The target was the glucose-specific IIABC component of the PTS system from Enterobacterales.

Target sequence, possibly a single domain: METQQLAALVVHSIGGADNLTKMTYCASRIRMQVRDASLLDRQALEAPEAIRAVLEVETPQCDTEYHLVVGPGNTRSLYQALTALTQK

Starting nanobody, numbered sequentially along the chain: EVQLVESGGGVVQPGGSLRLSCAASGFTFSKYDMSWVRQAPGKGPEWVSWIANNRVITFYADSVKGRFTISRDNSKNTLYLQMNSLRPEDTALYYCARDNPYKEGFYFDYSSQGTLVTVSS

Structure prediction before any mutation:
């Protein structure tokens, strides 16, 4: 699956670009916060082989994050594609 | 000072087993995800396995699934990789790497030197 197609699938599976409120990254994870968690289709997010796991994480500031585990070497390209689809 | 020191590599026959250990010091081990990465001669790094900081969630590359088991003991600050049913294509330098889920960055922030595993007759 091309990175652009994967990014589009992620945006669709989180309920659309407007649902994404914050996105950051680390070496192996794309870290997202969403406005309405009920819109997330976790099964759709986990379907591509490139998304190795989807984790729900509570930060020390008591925010809920959803982490896509994609692994080193894949995070930058996917982050850039997601930013292009969601940033304004 | 952050240190990751691995051990347990060596030469083993096909079908054999090895257990790798990675001793961590200089940081709060339980806050970090840990990975095993291998690099075979003439190839790029391969992400072999990963374990979440909470130990509940693990991941494996398809090439090792069912044969390798990652674990961690947060009370001993040690990461493990149990390797069973080893094959010649598992021959590689194996190293452990730290991944901070709270810090921005596209790369592991610390990695060990690596221990050589050779699977041959």
């Amino acid at each position: 699956m091309e990175t652009q197609q994967l990014a589009a699938l992620v945006v669709h599976s989180i309920g659309g670009a407007d649902n994404l409120t914050k996105m950051t990254y680390c070496a192996s994870r794309i870290r997202m916060q969403v406005r309405d968690a009920s819109l997330l289709d976790r099964q759709a997010l986990e379907a591509p082989e490139a998304i190795r796991a989807v984790l729900e994480v509570e930060t020390p500031q008591c925010d809920t994050e959803y982490h896509l585990v994609v692994g080193p070497g894949n995070t930058r390209s996917l982050y850039q594609a997601l930013t292009a689809l969601t940033q304004k | 000072e952050v240190q990751l020191v691995e051990s347990g590599g060596g030469v083993v026959q096909p079908g054999g087993s090895l257990r790798l250990s990675c001793a961590a010091s200089g940081f709060t081990f339980s806050k970090y995800d840990m990975s095993w990465v291998r690099q075979a001669p003439g190839k790029g790094p391969e992400w072999v396995s990963w374990i979440a900081n909470n130990r509940v969630i693990t991941f494996y590359a398809d090439s090792v699934k069912g044969r390798f088991t990652i674990s961690r003991d947060n009370s001993k600050n040690t990461l493990y990789l149990q390797m069973n049913s080893l094959r010649p294509e598992d021959t590689a330098l194996y190293y452990c790497a730290r991944d901070n889920p709270y810090k921005e960055g596209f790369y592991f922030d610390y990695s060990s030197q690596g221990t050589l595993v050779t699977v041959s007759s």

All structures and outcomes here were computed by a model, not measured in an assay.

Given Y102→F and E104→D in the nanobody, the model expected improved binding. Residue 102 kept its backbone hydrogen bond to target R31 and its contact with P60, and without the hydroxyl its ring also lay against target V57 and T59. E104 had rested on target Y25, whereas the shorter aspartate hydrogen-bonded to T24 and formed a salt bridge with R31. Binder W50 also traded target R29 and L55 for S28 and P72. Either substitution could have supplied the gain, and both entered the working design.

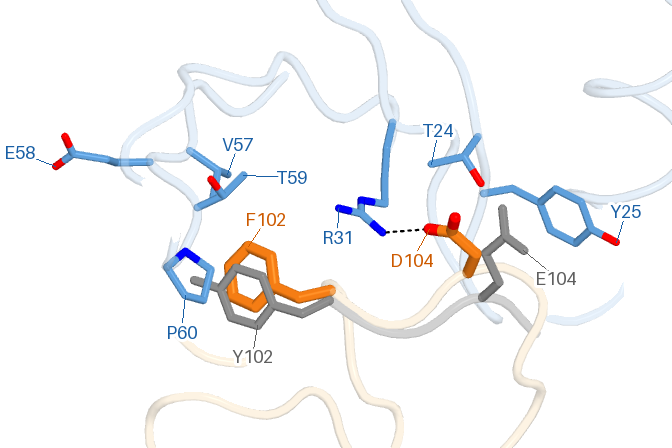
Y102→F and E104→D near target T24, R31, V57, T59 and P60, with old side chains gray, new ones orange and target residues blue. The close-ups each come from a single predicted structure, whose polar contacts are dashed; the text follows the consensus of the predictions, so the two can differ.

With A52→M, predicted affinity improved over the working design. The alanine had made no lasting contact, while the longer methionine reached target L55, plausibly covering a little more hydrophobic surface. A few contacts shifted elsewhere, including the loss of one between binder F108 and target P72. M52 was carried forward.

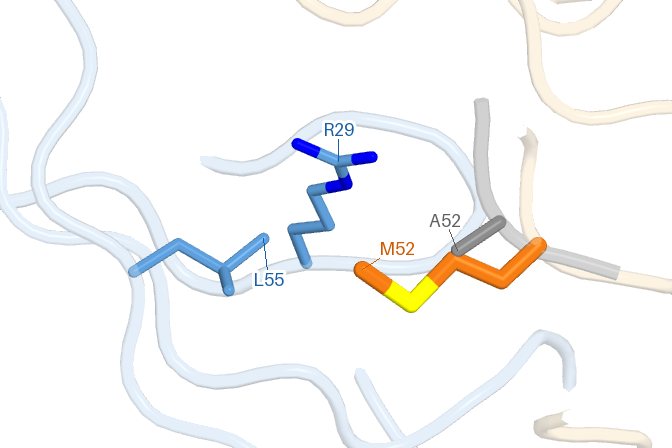
A52→M beside target R29 and L55.

Pairing D99→S with F106→L weakened modelled affinity. D99 had lain against target A27 and hydrogen-bonded to S28, but serine only grazed A27. The F106 ring had covered target A27 and P72, whereas leucine merely brushed Y25. Both smaller side chains gave up contacts, so the loss could not be assigned to one, and neither was kept.

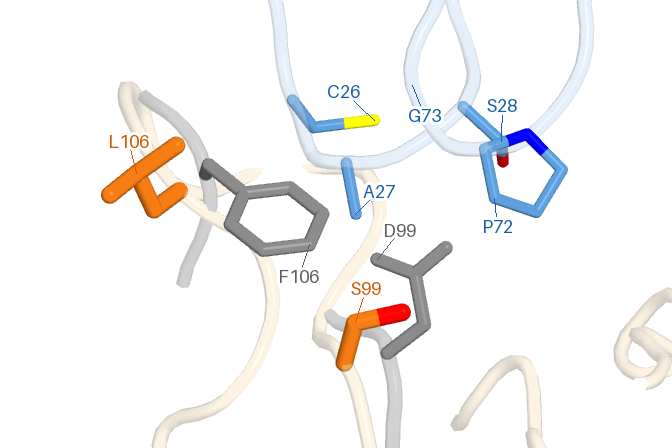
F106→L and D99→S near target A27, S28 and P72.

Next to the working design, the N53→S variant was predicted to bind about equally well. The asparagine had only skimmed target R29 and the serine found no regular partner, so there was apparently little to lose. N53 stayed.

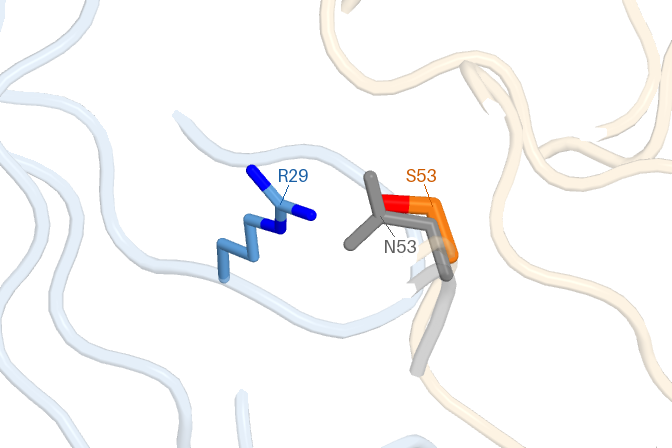
N53→S beside target R29.

Given W50→S, N54→T and F59→I together, the model expected stronger binding. Serine gave up most of the tryptophan's contact with target S28, V69 and P72. Isoleucine kept target R52 while exchanging V70 and G71 for V69, and residue 54 stayed clear of the target. Around them, binder N53 gained a hydrogen bond to target R29, M52 moved from target L55 to S28, and I57 moved from target R52 to A53. Removing aromatic bulk may have let this face settle differently, though no substitution was tested alone. All three joined the working design.

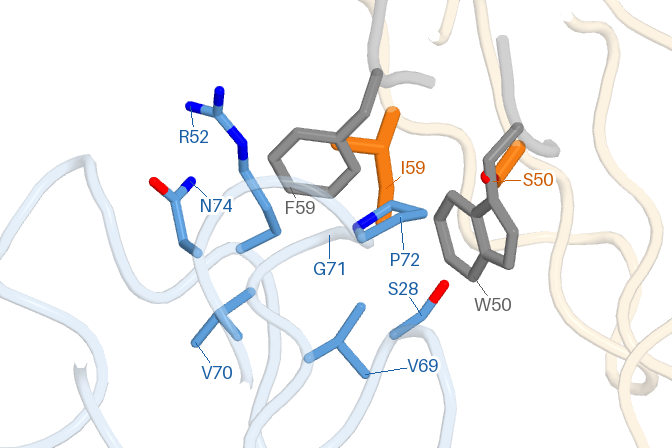
F59→I and W50→S near target S28, R52, V69 and P72.

For D104→Y, predicted affinity declined steeply from the working design. Tyrosine still lay against target T24, but its neutral ring could not replace the salt bridge to R31. That lost charge pair was the likeliest cause, and D104 was retained.

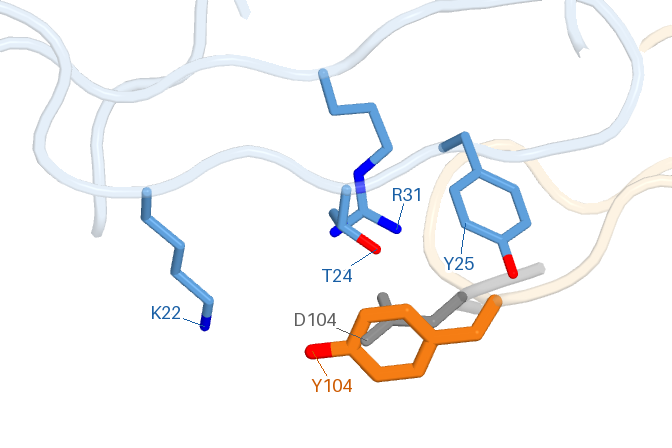
D104→Y near target T24, Y25 and R31.

Introducing S30→H and N100→D improved computed affinity. Residue 30 had no persistent target contact in either form, and residue 100 only brushed target C26 before and after. The contacts did not explain the gain, but both substitutions were carried forward.

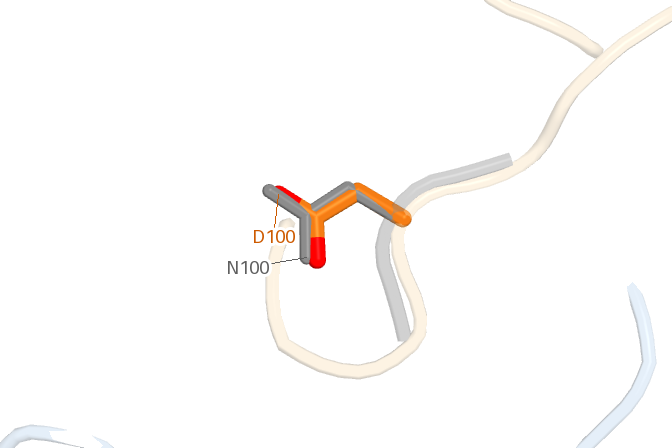
N100→D, with no target residue close enough to be drawn.

Compared with the working design, the variant carrying S35→D and F108→M was predicted to bind better. Methionine occupied the same patch as the phenylalanine, target A27 and P72, while residue 35 stayed marginal, grazing target S28 as well as P72. The clearer change was indirect: binder F106 gained contact with target A27 and P72. A better seat for that ring may have helped, and the pair was kept.

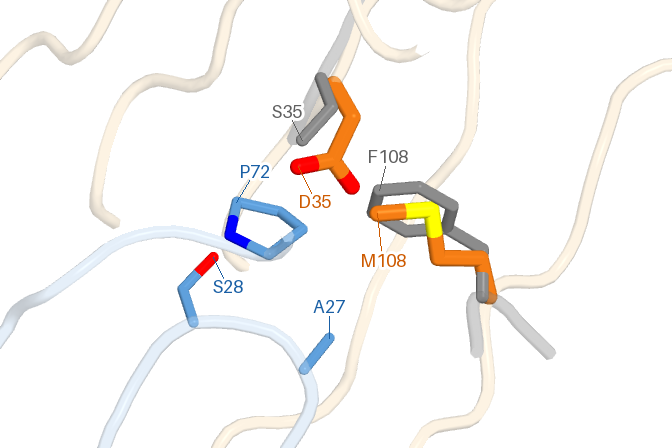
F108→M and S35→D near target A27, S28 and P72.

Given D33→N and F106→K, the model expected greatly diminished binding. D33 had formed a salt bridge with target R29, and F106 had nestled against target A27, P72 and R76. The variant could not be placed reliably on the target, so its contacts were unknown. Chemically, it removed a negative charge beside one arginine and put a positive charge where a ring had met another, and either could have been costly. It was discarded.

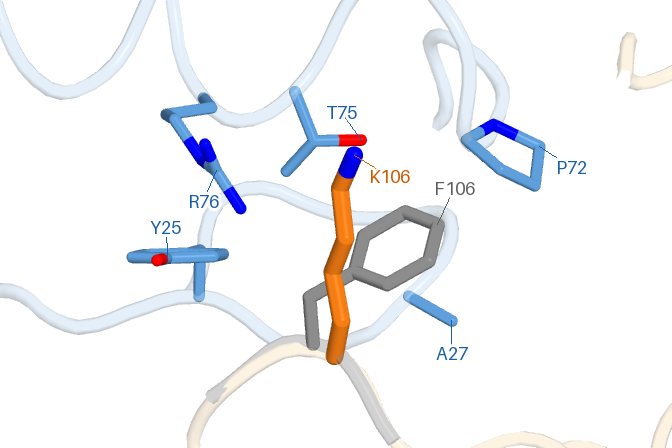
F106→K near target Y25, A27, P72 and R76.

With F102→Y and F106→P, predicted affinity fell below that of the working design. Tyrosine preserved the backbone hydrogen bond to target R31 and the contact with V57, but lost T59, P60 and H67. Proline touched target Y25 in place of A27, P72 and R76. New hydrogen bonds from binder D99 and G105 to target S28 and A27 apparently did not make up for the reduced packing, and both phenylalanines stayed.

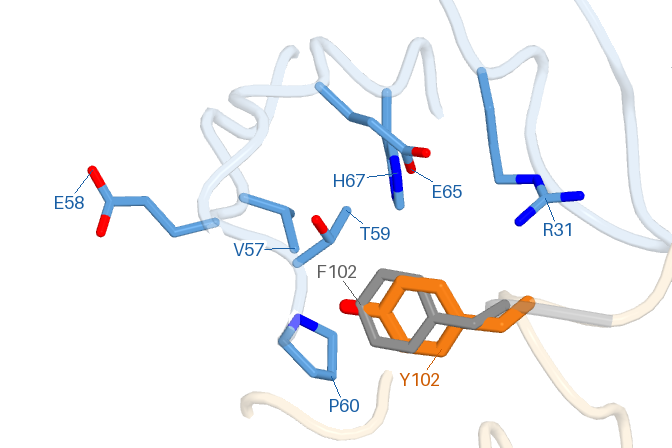
F102→Y among target R31, V57, T59, P60 and H67.

D104→P sharply weakened modelled affinity. Proline made only glancing contact with target T24, Y25 and R31, and the salt bridge was gone. Its ring might also have strained the loop, although the tyrosine result suggested that losing the charge was damaging enough. The working design was unchanged.

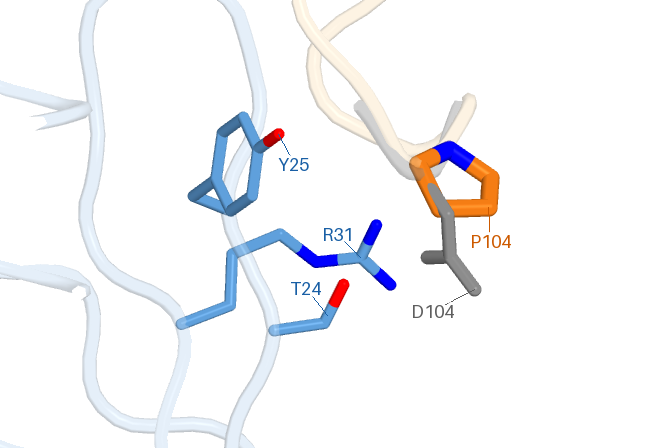
D104→P beside target T24, Y25 and R31.

Next to the working design, the D33→S variant was predicted to bind far worse. The salt bridge to target R29 gave way to faint contact with S28 and R29. Because this substitution came alone, it isolated the importance of D33, and suggested that a small polar group was no replacement for a carboxylate. It was not kept.

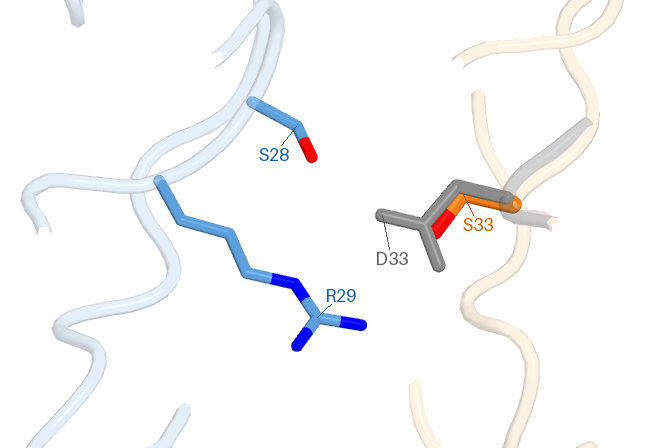
D33→S beside target S28 and R29.

Given D33→A and T54→F, the model expected much weaker binding. Phenylalanine turned a slight touch on target L55 into firm packing, but alanine lost the bridge to target R29 and made no lasting contact. Binder M52 and I57 also slipped from target S28 and A53, respectively. In light of the serine variant, the missing charge probably outweighed anything the new ring offered. Both substitutions were dropped.

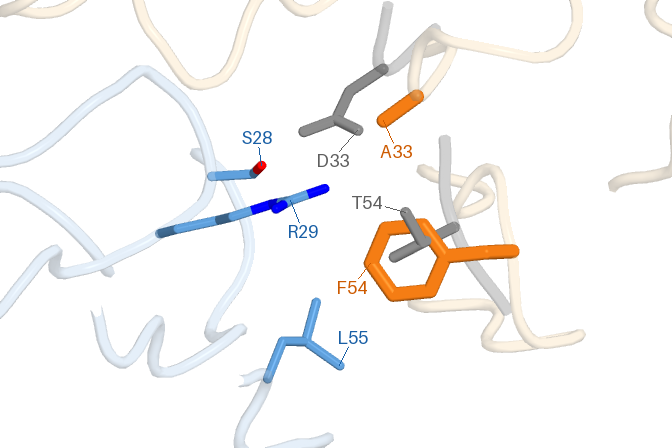
T54→F and D33→A near target S28, R29 and L55.

For N53→D with D104→W, the prediction was a large decline in affinity from the working design. D53 converted a hydrogen bond with target R29 into a salt bridge, while tryptophan kept target T24 but lost the bridge to R31. An extra charge pair at R29, which binder D33 already engaged, seemingly could not replace the one at R31. The effect of D53 alone remained unknown, and the variant was set aside.

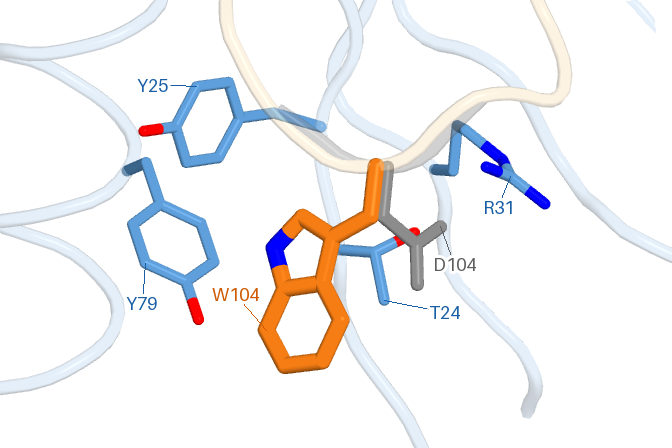
D104→W near target T24, Y25, R31 and Y79.

Combining I57→W with D104→V greatly reduced computed affinity. Tryptophan met the same target residues as isoleucine, A53 and L55, while valine stayed against target T24 with no charge to offer R31. Several hydrogen bonds involving backbone atoms appeared elsewhere, including one from binder K103 to target R31. The broken salt bridge was again the probable cause, though a cost from the bulkier residue 57 could not be excluded. Neither substitution was adopted.

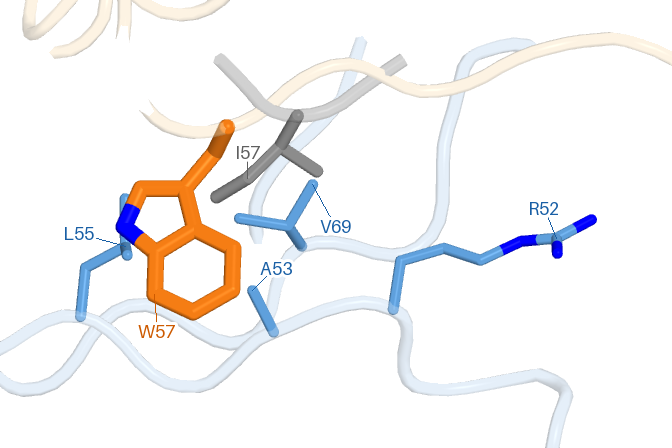
I57→W near target R52, A53, L55 and V69.

Relative to the working design, the variant with S50→W, F102→Y and D104→E, all returns to starting residues, was predicted to bind far worse. Tryptophan regained target S28 and V69, but binder M52 lost those same partners and N53 lost its hydrogen bond to target R29. Tyrosine again gave up target T59, P60 and H67. Glutamate touched target T24 yet made no salt bridge with R31 despite its charge, which suggested that side-chain length mattered too. The three effects could not be separated, and the variant was rejected.

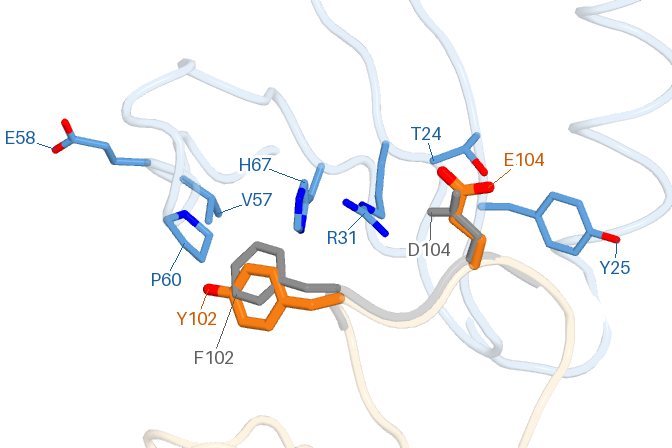
F102→Y and D104→E near target T24, R31, V57, P60 and H67.

The best design overall carried S30→H, S35→D, W50→S, A52→M, N54→T, F59→I, N100→D, Y102→F, E104→D and F108→M. It was predicted to bind far better than the starting nanobody, with a confidently modelled interface.

Final sequence: EVQLVESGGGVVQPGGSLRLSCAASGFTFHKYDMDWVRQAPGKGPEWVSSIMNTRVITIYADSVKGRFTISRDNSKNTLYLQMNSLRPEDTALYYCARDDPFKDGFYMDYSSQGTLVTVSS

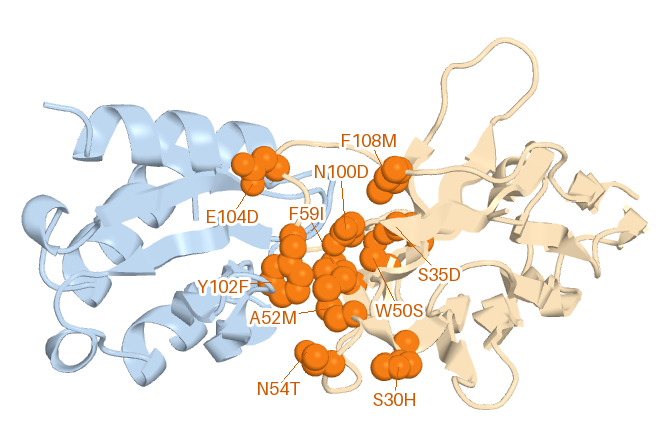
The whole final complex, with the target pale blue, the binder pale orange and side chains that differ from the start as orange spheres.

Above all, the predictions favored a binder that met two target arginines with aspartates: D33 for R29 and D104 for R31. Every variant that gave up either aspartate fared far worse, even when it gained packing, hydrogen bonds or another salt bridge. At 104, the longer glutamate did not form the same bridge.

Around those charges, the predictions favored hydrophobic side chains: F102 against target V57, T59, P60 and H67, with its backbone bonded to R31; F106 against target A27, P72 and R76; and M52 against target S28 and V69. The smaller S50 and I59 and the flexible M108 belonged to improved variants, though, like the two phenylalanines, they were judged only in combinations. The changes to avoid were replacing either key aspartate and, less certainly, restoring the hydroxyl at 102, removing the aromatic ring at 106, or returning a bulky tryptophan to position 50.